Nanobody design against serine acetyltransferase

The target is serine acetyltransferase from an unclassified Candidatus Epulonipiscium.

Target sequence: MQKIISELKELIKVYKQKDPAASSTALILLTYPGIHAVAIYKISNKLWRKKMHFLARVLSQIARAMTGIEIHPGATIGKRLFIDHGIGIVIGETSVIGNDVIMFHQVTLGGTGKHLGKRHPTIKNNVMLSAGSKIIGSVVVGENSRVGANAVILGDVPENATVVGCPARIVKLNGEKVDIPIKSKTNIGKKNMLK

Starting nanobody, numbered sequentially along the chain: EVQLQASGGGLVQAGGSLRLSCAASRSVSDFWKMGWYRQAPGKQRELVASISMLGVTRYPDSVKGRFAISRDNAENTVYLQMNSLKPEDTAVYYCNTQPPEEPDFWGQGTQVTVSS

Co-folded model of the target and the binder:
Amino acid sequence: MQKIISELKELIKVYKQKDPAASSTALILLTYPGIHAVAIYKISNKLWRKKMHFLARVLSQIARAMTGIEIHPGATIGKRLFIDHGIGIVIGETSVIGNDVIMFHQVTLGGTGKHLGKRHPTIKNNVMLSAGSKIIGSVVVGENSRVGANAVILGDVPENATVVGCPARIVKLNGEKVDIPIKSKTNIGKKNMLK
Amino acid sequence: EVQLQASGGGLVQAGGSLRLSCAASRSVSDFWKMGWYRQAPGKQRELVASISMLGVTRYPDSVKGRFAISRDNAENTVYLQMNSLKPEDTAVYYCNTQPPEEPDFWGQGTQVTVSS
Repeated sequence: MQKIISELKELIKVYKQKDPAASSTALILLTYPGIHAVAIYKISNKLWRKKMHFLARVLSQIARAMTGIEIHPGATIGKRLFIDHGIGIVIGETSVIGNDVIMFHQVTLGGTGKHLGKRHPTIKNNVMLSAGSKIIGSVVVGENSRVGANAVILGDVPENATVVGCPARIVKLNGEKVDIPIKSKTNIGKKNMLK
Repeated sequence: EVQLQASGGGLVQAGGSLRLSCAASRSVSDFWKMGWYRQAPGKQRELVASISMLGVTRYPDSVKGRFAISRDNAENTVYLQMNSLKPEDTAVYYCNTQPPEEPDFWGQGTQVTVSS
């Protein structure tokens, strides 16, 4: 409980820093759905870890109804996940999100297949996931990278990169403008170009 | 394209303080990383302060506790407060910004000279 409260206080400070119109802690606590979703997730994740899966999932669905943000209780989420707007976000069960990630509305961390193992993305520290981006499968988005709005990511993104588009391309790498395709890890990305 | 103008350098006695400013030619997003670097003659450019996309500041051990980076989005300006200056801090100081889809932008340098 003390760890959850401490992490939520850090998160509130980040929101105050990023939004000058967010003048008070009370305003942030009452009106920012990204904080509500993360706060409820921290509780539902604790229940999930205690094998109270039904209660955890009910709580997650209540959070989704309140906020428009769906976070599976099984997801692993680091510190200071900043969610802007938030409506339409889906974070799947085996997702791993590092520290200091920025996520906008309608971002999907989705799985491939029906198996029980790791099937959702890993998002490393300091990544920005712009509005509408879809990161699908057990891909890794490397540290300090940025995923452009509405991009569809089906393969690993190296660290310090900016990727855009569908099919995804790296357009900036280590401070320099580039144009490099993303190698797809899914069957969808591998097959469609032949037809 | 962003043009960055660094200013505030000069000559200062050891133990003194300076505040550097880096003004951007247009508004930069809060989600861009900003940084200050320095280069002494014959040495490679090195990081002295950075602000991450979420506003987290980082410093190398050589300046930690003495330097503080901050930004003022209303003024489109990034500052570097340098305290307890040492002769080893003598260098040309540069600021940069790291936009997502464009190459990094660098400011012109400002000379800082710390006399013993």

Every structure and effect on binding described here comes from computation, not experiment.

1. When L54Q/E102K is modeled, the complex is greatly destabilized relative to the starting design, our baseline. Binder L54, in CDR2, originally packs against target V14, F82, D100 and I102, while E102, in CDR3, makes a backbone hydrogen bond to target K172. The variant has no reliable pose. Polar glutamine may suit that largely hydrophobic patch poorly, and lysine may repel K172.

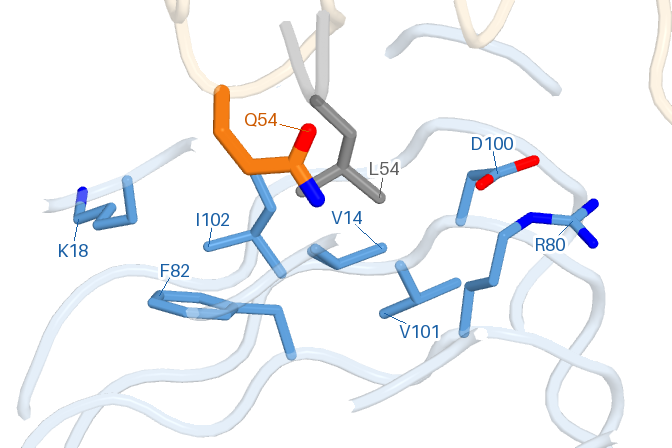
L54Q near target V14, F82 and I102, with the old side chain gray, the new one orange and target residues blue. In every panel, a dashed line is a polar contact in that particular model; only those that persist from model to model count as bonds in the text.

2. If K33D/M53L/L54V were made, binding would probably be severely compromised. Binder K33 only grazes target R146, but M53 lies against target I102, M128 and their neighbors. No dependable pose emerges, possibly because leucine and valine lack the reach of the side chains they replace.

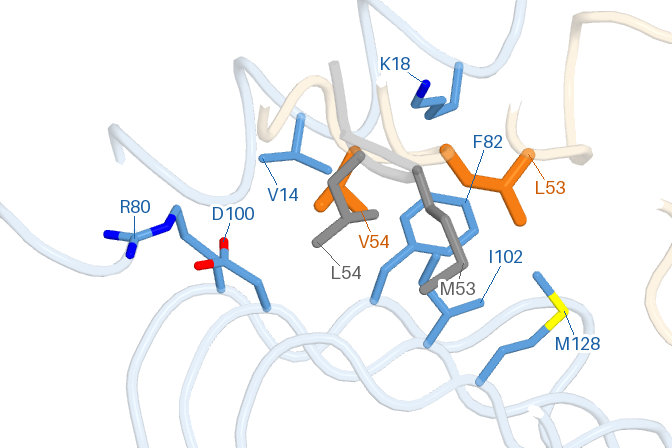
L54V and M53L near target F82, I102 and M128.

3. For F31M/Q98I, predicted binding is stronger than the baseline's, and this variant becomes the baseline. Binder F31, in CDR1, packs on target K18, I102, F104 and M128, whereas M31 makes no lasting contact. Position 98 remains peripheral. The pose shifts: binder W32 gains packing on target M128 and N144, and binder D30 trades a backbone hydrogen bond to target K18 for a salt bridge. The benefit may lie in this rearrangement.

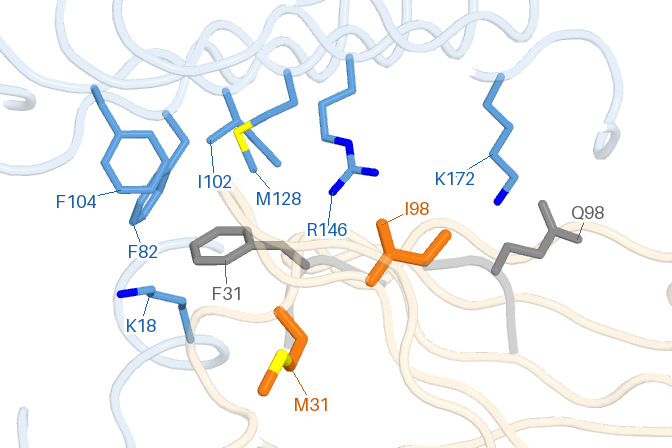
F31M and Q98I with target K18, F104, M128 and R146.

4. Modeling S29D/L54V/R58S leaves the complex much less stable. In the baseline, binder S29 brushes target K18 and binder R58 rests on target N144. As in the earlier variant containing L54V, no credible pose is found, so shortening that leucine is a plausible cause.

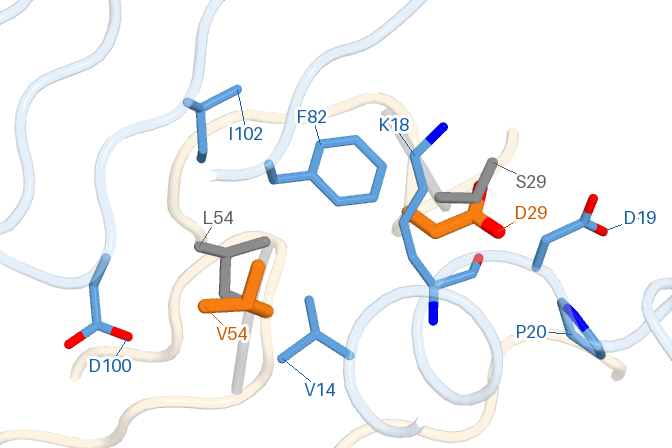
L54V and S29D, laid onto the baseline pose, near target V14, K18 and F82.

5. With K33R/R58P/I98E, binding would probably improve, and all three changes are carried forward. Binder E98 forms salt bridges with target R146 and K172, a basic pair that isoleucine only skims. Binder R33 hydrogen-bonds to the backbone of target N144, a residue K33 also bonds to, and adds packing on target M128. P58 gives up the packing of R58 on N144. Charge complementarity is a likely contributor, though it is not tested alone.

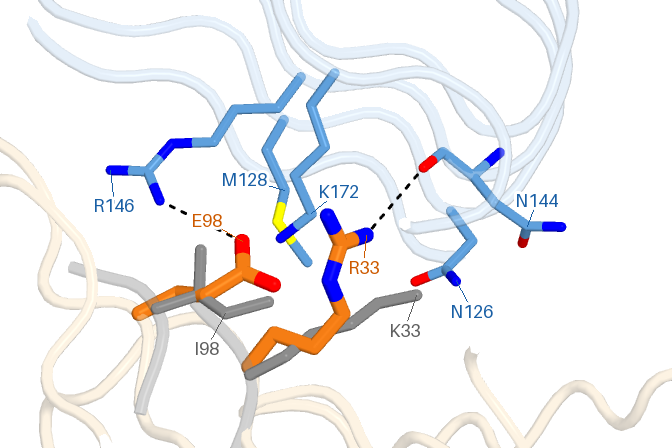
K33R and I98E with target M128, N144, R146 and K172.

6. The W32I/D104N variant is predicted to bind more weakly than the baseline. Binder W32 spreads across target I102, F104, M128, L129, S130 and R146, of which the smaller isoleucine keeps only F104 and M128. Neutral N104 loses the salt bridge from binder D104 to target K172. Either loss could explain the result.

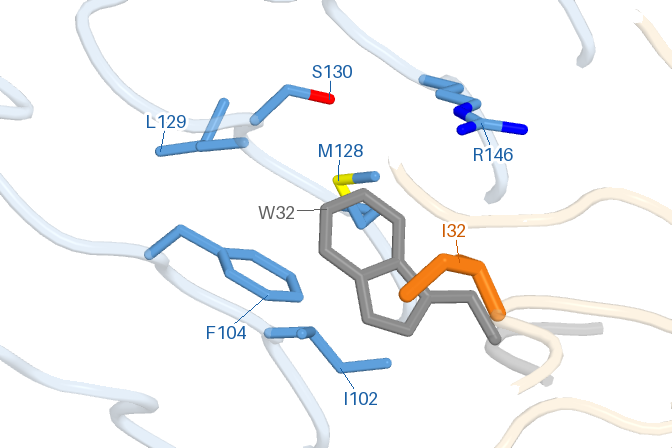
W32I near target F104, M128 and R146.

7. When L54D/P100T is modeled, the complex is sharply destabilized, with no trustworthy pose. Aspartate would bring a negative charge into the leucine's hydrophobic site, beside target D100. Binder P100 packs on target F104 and makes a backbone hydrogen bond to target R146, an arrangement that the more flexible threonine might not hold.

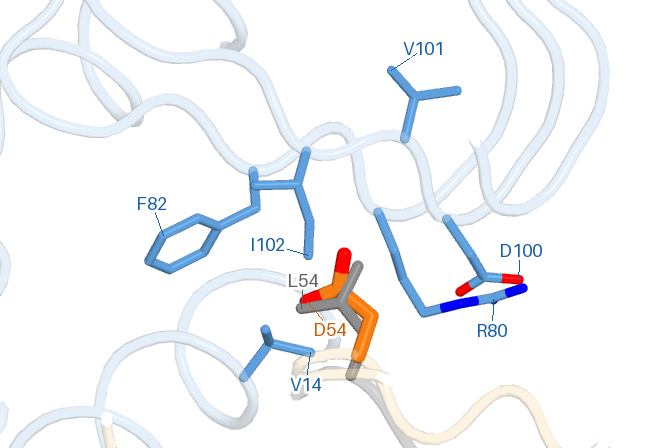
L54D, laid onto the baseline pose, near target F82, D100 and I102.

8. If T57K/E98Q/E101Y were made, binding would be expected to suffer badly. Binder position 57 has no stable contact either way, and Y101, like E101, only skirts the target. The clearest loss is at binder position 98, where uncharged glutamine gives up the salt bridges to target R146 and K172.

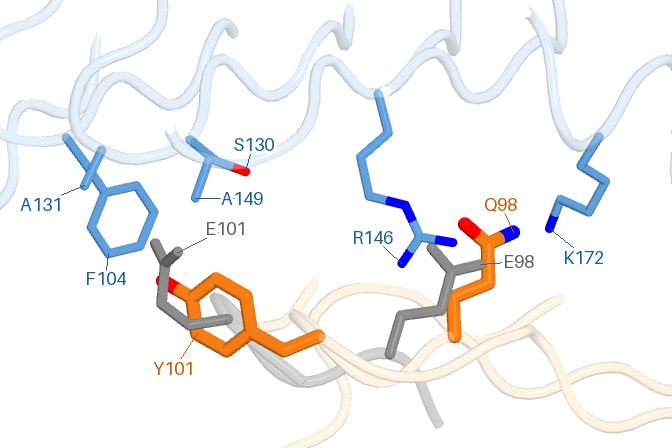
E101Y and E98Q with target R146, A149 and K172.

9. Computed binding for E98Q/E101F is weaker than the baseline's. Binder F101 gains packing on target F104, but binder W32 loses its own contact there, and the salt bridges from position 98 disappear again. The added ring apparently does not compensate.

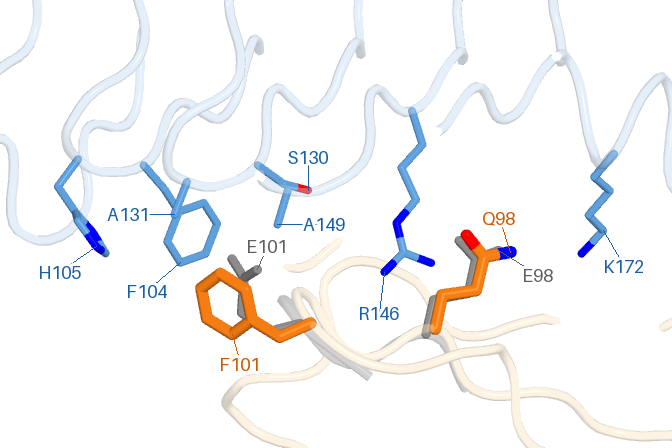
E101F and E98Q with target F104, R146 and K172.

10. In the model of P58A/E98Y, the complex is strongly destabilized. Binder A58 loses the faint contact of proline with target N126 and N144. Y98 merely brushes target R146, T162 and K172, suggesting that bulk is no substitute for a carboxylate here.

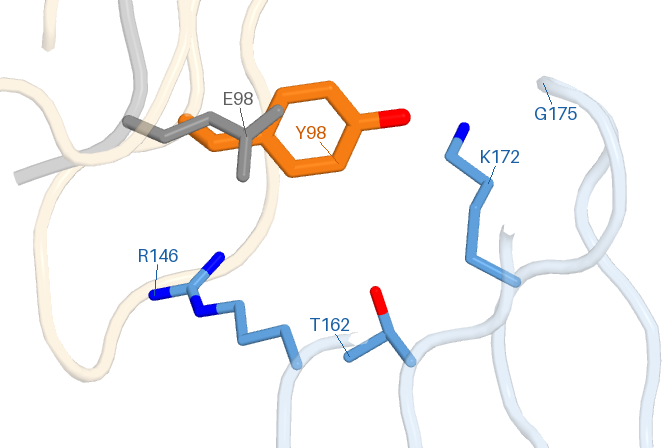
E98Y near target R146, T162 and K172.

11. Making S29A/V56N/E102W would probably improve binding, and this variant is the new baseline. Binder E102 hardly reaches target R146, whereas W102 packs on target T162, V171, K172 and K177. Its broad ring suits valine and the hydrocarbon stems of lysines. A29 remains marginal, and N56 loosens the packing of V56 on target D100 and N126. The pose shifts, restoring the salt bridge from binder D30 to target K18 and moving binder W32 toward target N144 and S145. W102 is the likeliest source of the gain, but it is not isolated.

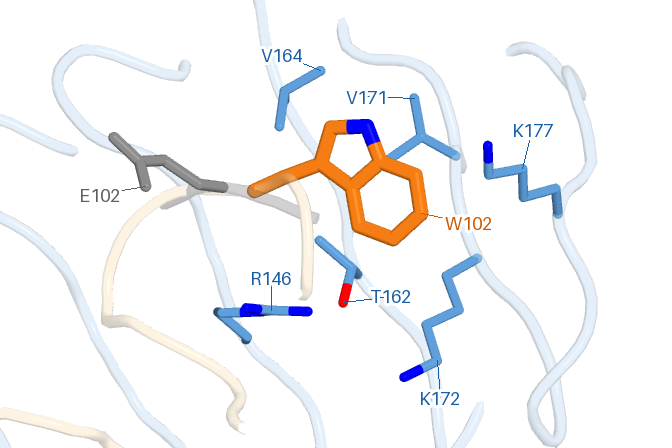
E102W, with the old binder laid onto the new pose, near target T162, V171, K172 and K177.

12. For N56V/E98Q/W102E, predicted binding is far weaker than the baseline's. Binder V56 recovers its packing on target D100 and N126, but neither Q98 nor E102 holds a contact. Losing both a salt bridge to target K172 and the tryptophan's packing seems to outweigh that recovery.

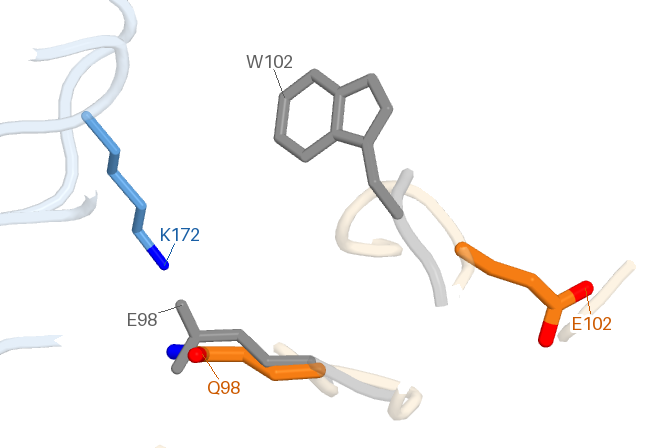
W102E and E98Q, with the old binder laid onto the new pose, near target K172.

13. When R33Q/G55S/E101S is modeled, the complex loses much of its stability. Binder E101 now packs on target A149 and hydrogen-bonds to its backbone, and the shorter serine keeps neither interaction. Binder Q33 loses a light touch on target N144, while position 55 still grazes target Q17. Binder D30 also ends up near target D84, a possible repulsion. Binder E98 regains its salt bridge to target R146, evidently without making up the difference.

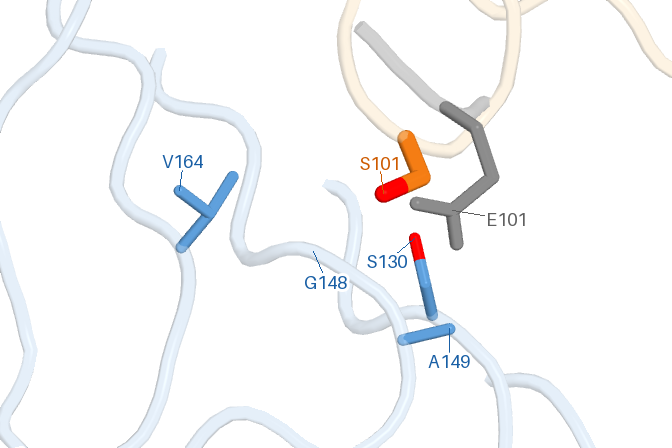
E101S near target S130, G148 and A149.

14. If L54D/D104Y were made, binding would probably be heavily impaired. No convincing pose is obtained. Aspartate again replaces the well-packed leucine, and tyrosine cannot supply the salt bridges that binder D104 now makes to both target R146 and K172.

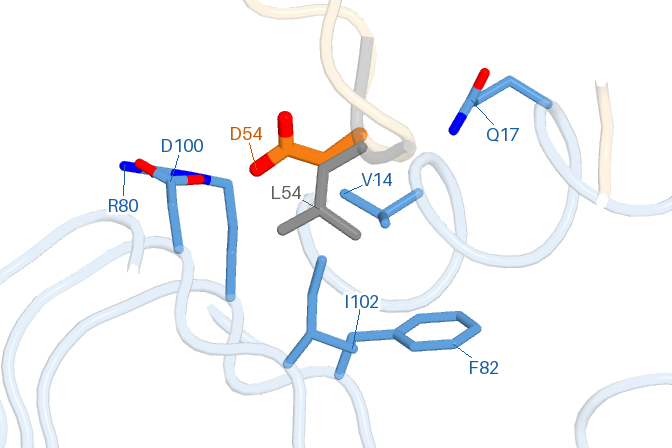
L54D, laid onto the baseline pose, near target V14, F82 and D100.

15. The A29F/R33K/L54Q variant has much weaker predicted binding than the baseline, and its pose is uncertain. Binder A29 and R33 only brush target K18 and N144, respectively. Suspicion therefore falls on the polar glutamine at 54, although a bulky ring at 29 could also interfere.

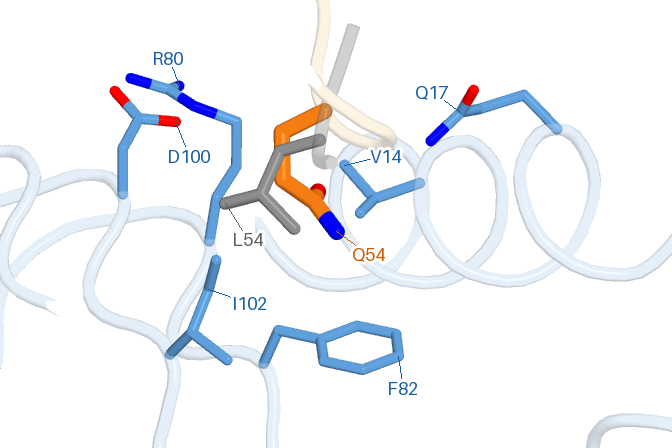
L54Q, laid onto the baseline pose, near target V14, F82 and I102.

16. Modeling A29P/R33T destabilizes the complex greatly and yields no reliable pose, even with binder L54 intact. The slight contacts of these two positions do not explain this. Perhaps the changes distort CDR1, which carries D30 and W32.

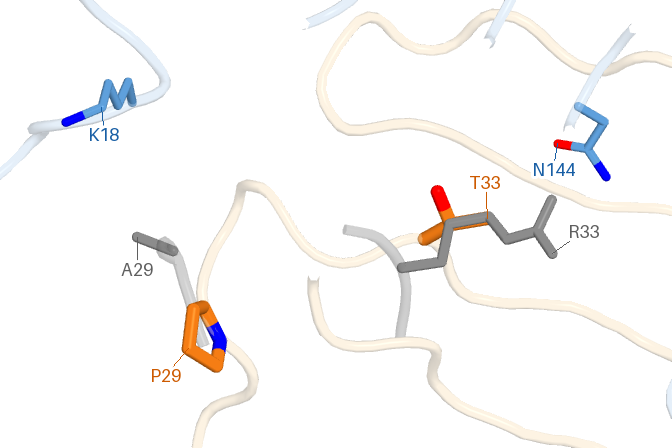
R33T and A29P with target K18 and N144.

17. With L54Y/W102K/D104M, binding would probably be far poorer. Again there is no dependable pose. Tyrosine may fit the leucine's site badly, lysine replaces the binder's tryptophan with a positive charge beside target K172 and K177, and methionine removes the charge that pairs with target R146 and K172.

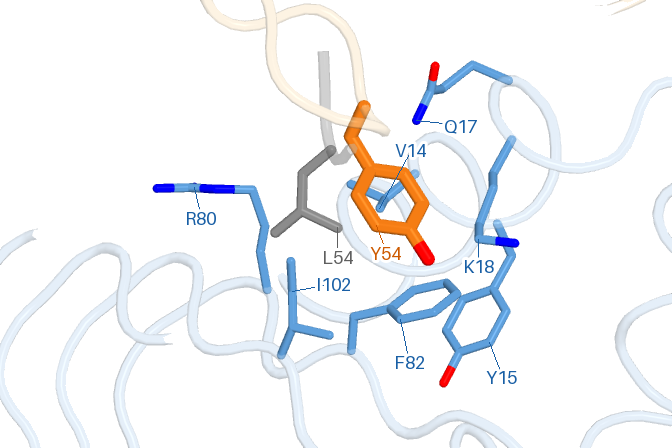
L54Y, laid onto the baseline pose, near target V14, Q17 and F82.

The best design is variant 11, which differs from the start by S29A/F31M/K33R/V56N/R58P/Q98E/E102W. It has a confidently modeled interface and far stronger predicted binding than the starting nanobody.

Final sequence: EVQLQASGGGLVQAGGSLRLSCAASRSVADMWRMGWYRQAPGKQRELVASISMLGNTPYPDSVKGRFAISRDNAENTVYLQMNSLKPEDTAVYYCNTEPPEWPDFWGQGTQVTVSS

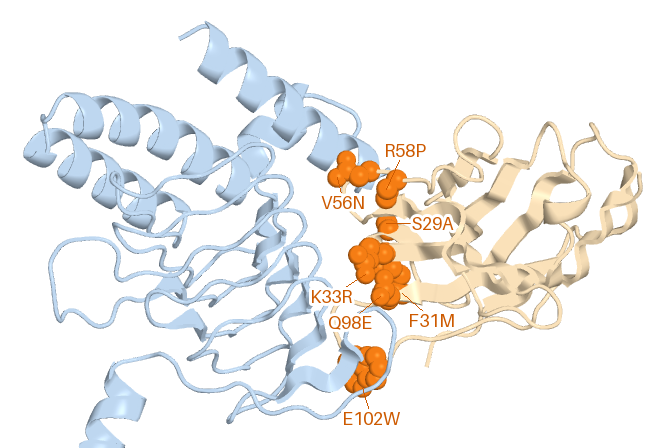
The final complex, with the target pale blue, the binder pale orange and side chains that differ from the start as orange spheres.

The predictions favor leucine at binder position 54, against target V14, F82 and I102, with M53 packing alongside. Every variant replacing L54, whether with a smaller, polar, charged or aromatic residue, loses its pose, though each carries other changes too. They also favor large aromatic side chains at two binder positions: W32 over target M128 and N144 to R146, and W102 against target T162, V171, K172 and K177.

Acidic binder residues suit the target's basic ones, with D30 facing K18, E98 facing K172, and D104 facing both R146 and K172. Binder P99, P100 and E101 add hydrogen bonds to target R146, S130 and A149, respectively. The models argue against neutralizing 98 or 104, shrinking 32 or 101, putting lysine at 102, or assuming that lightly contacting CDR1 positions are free to vary.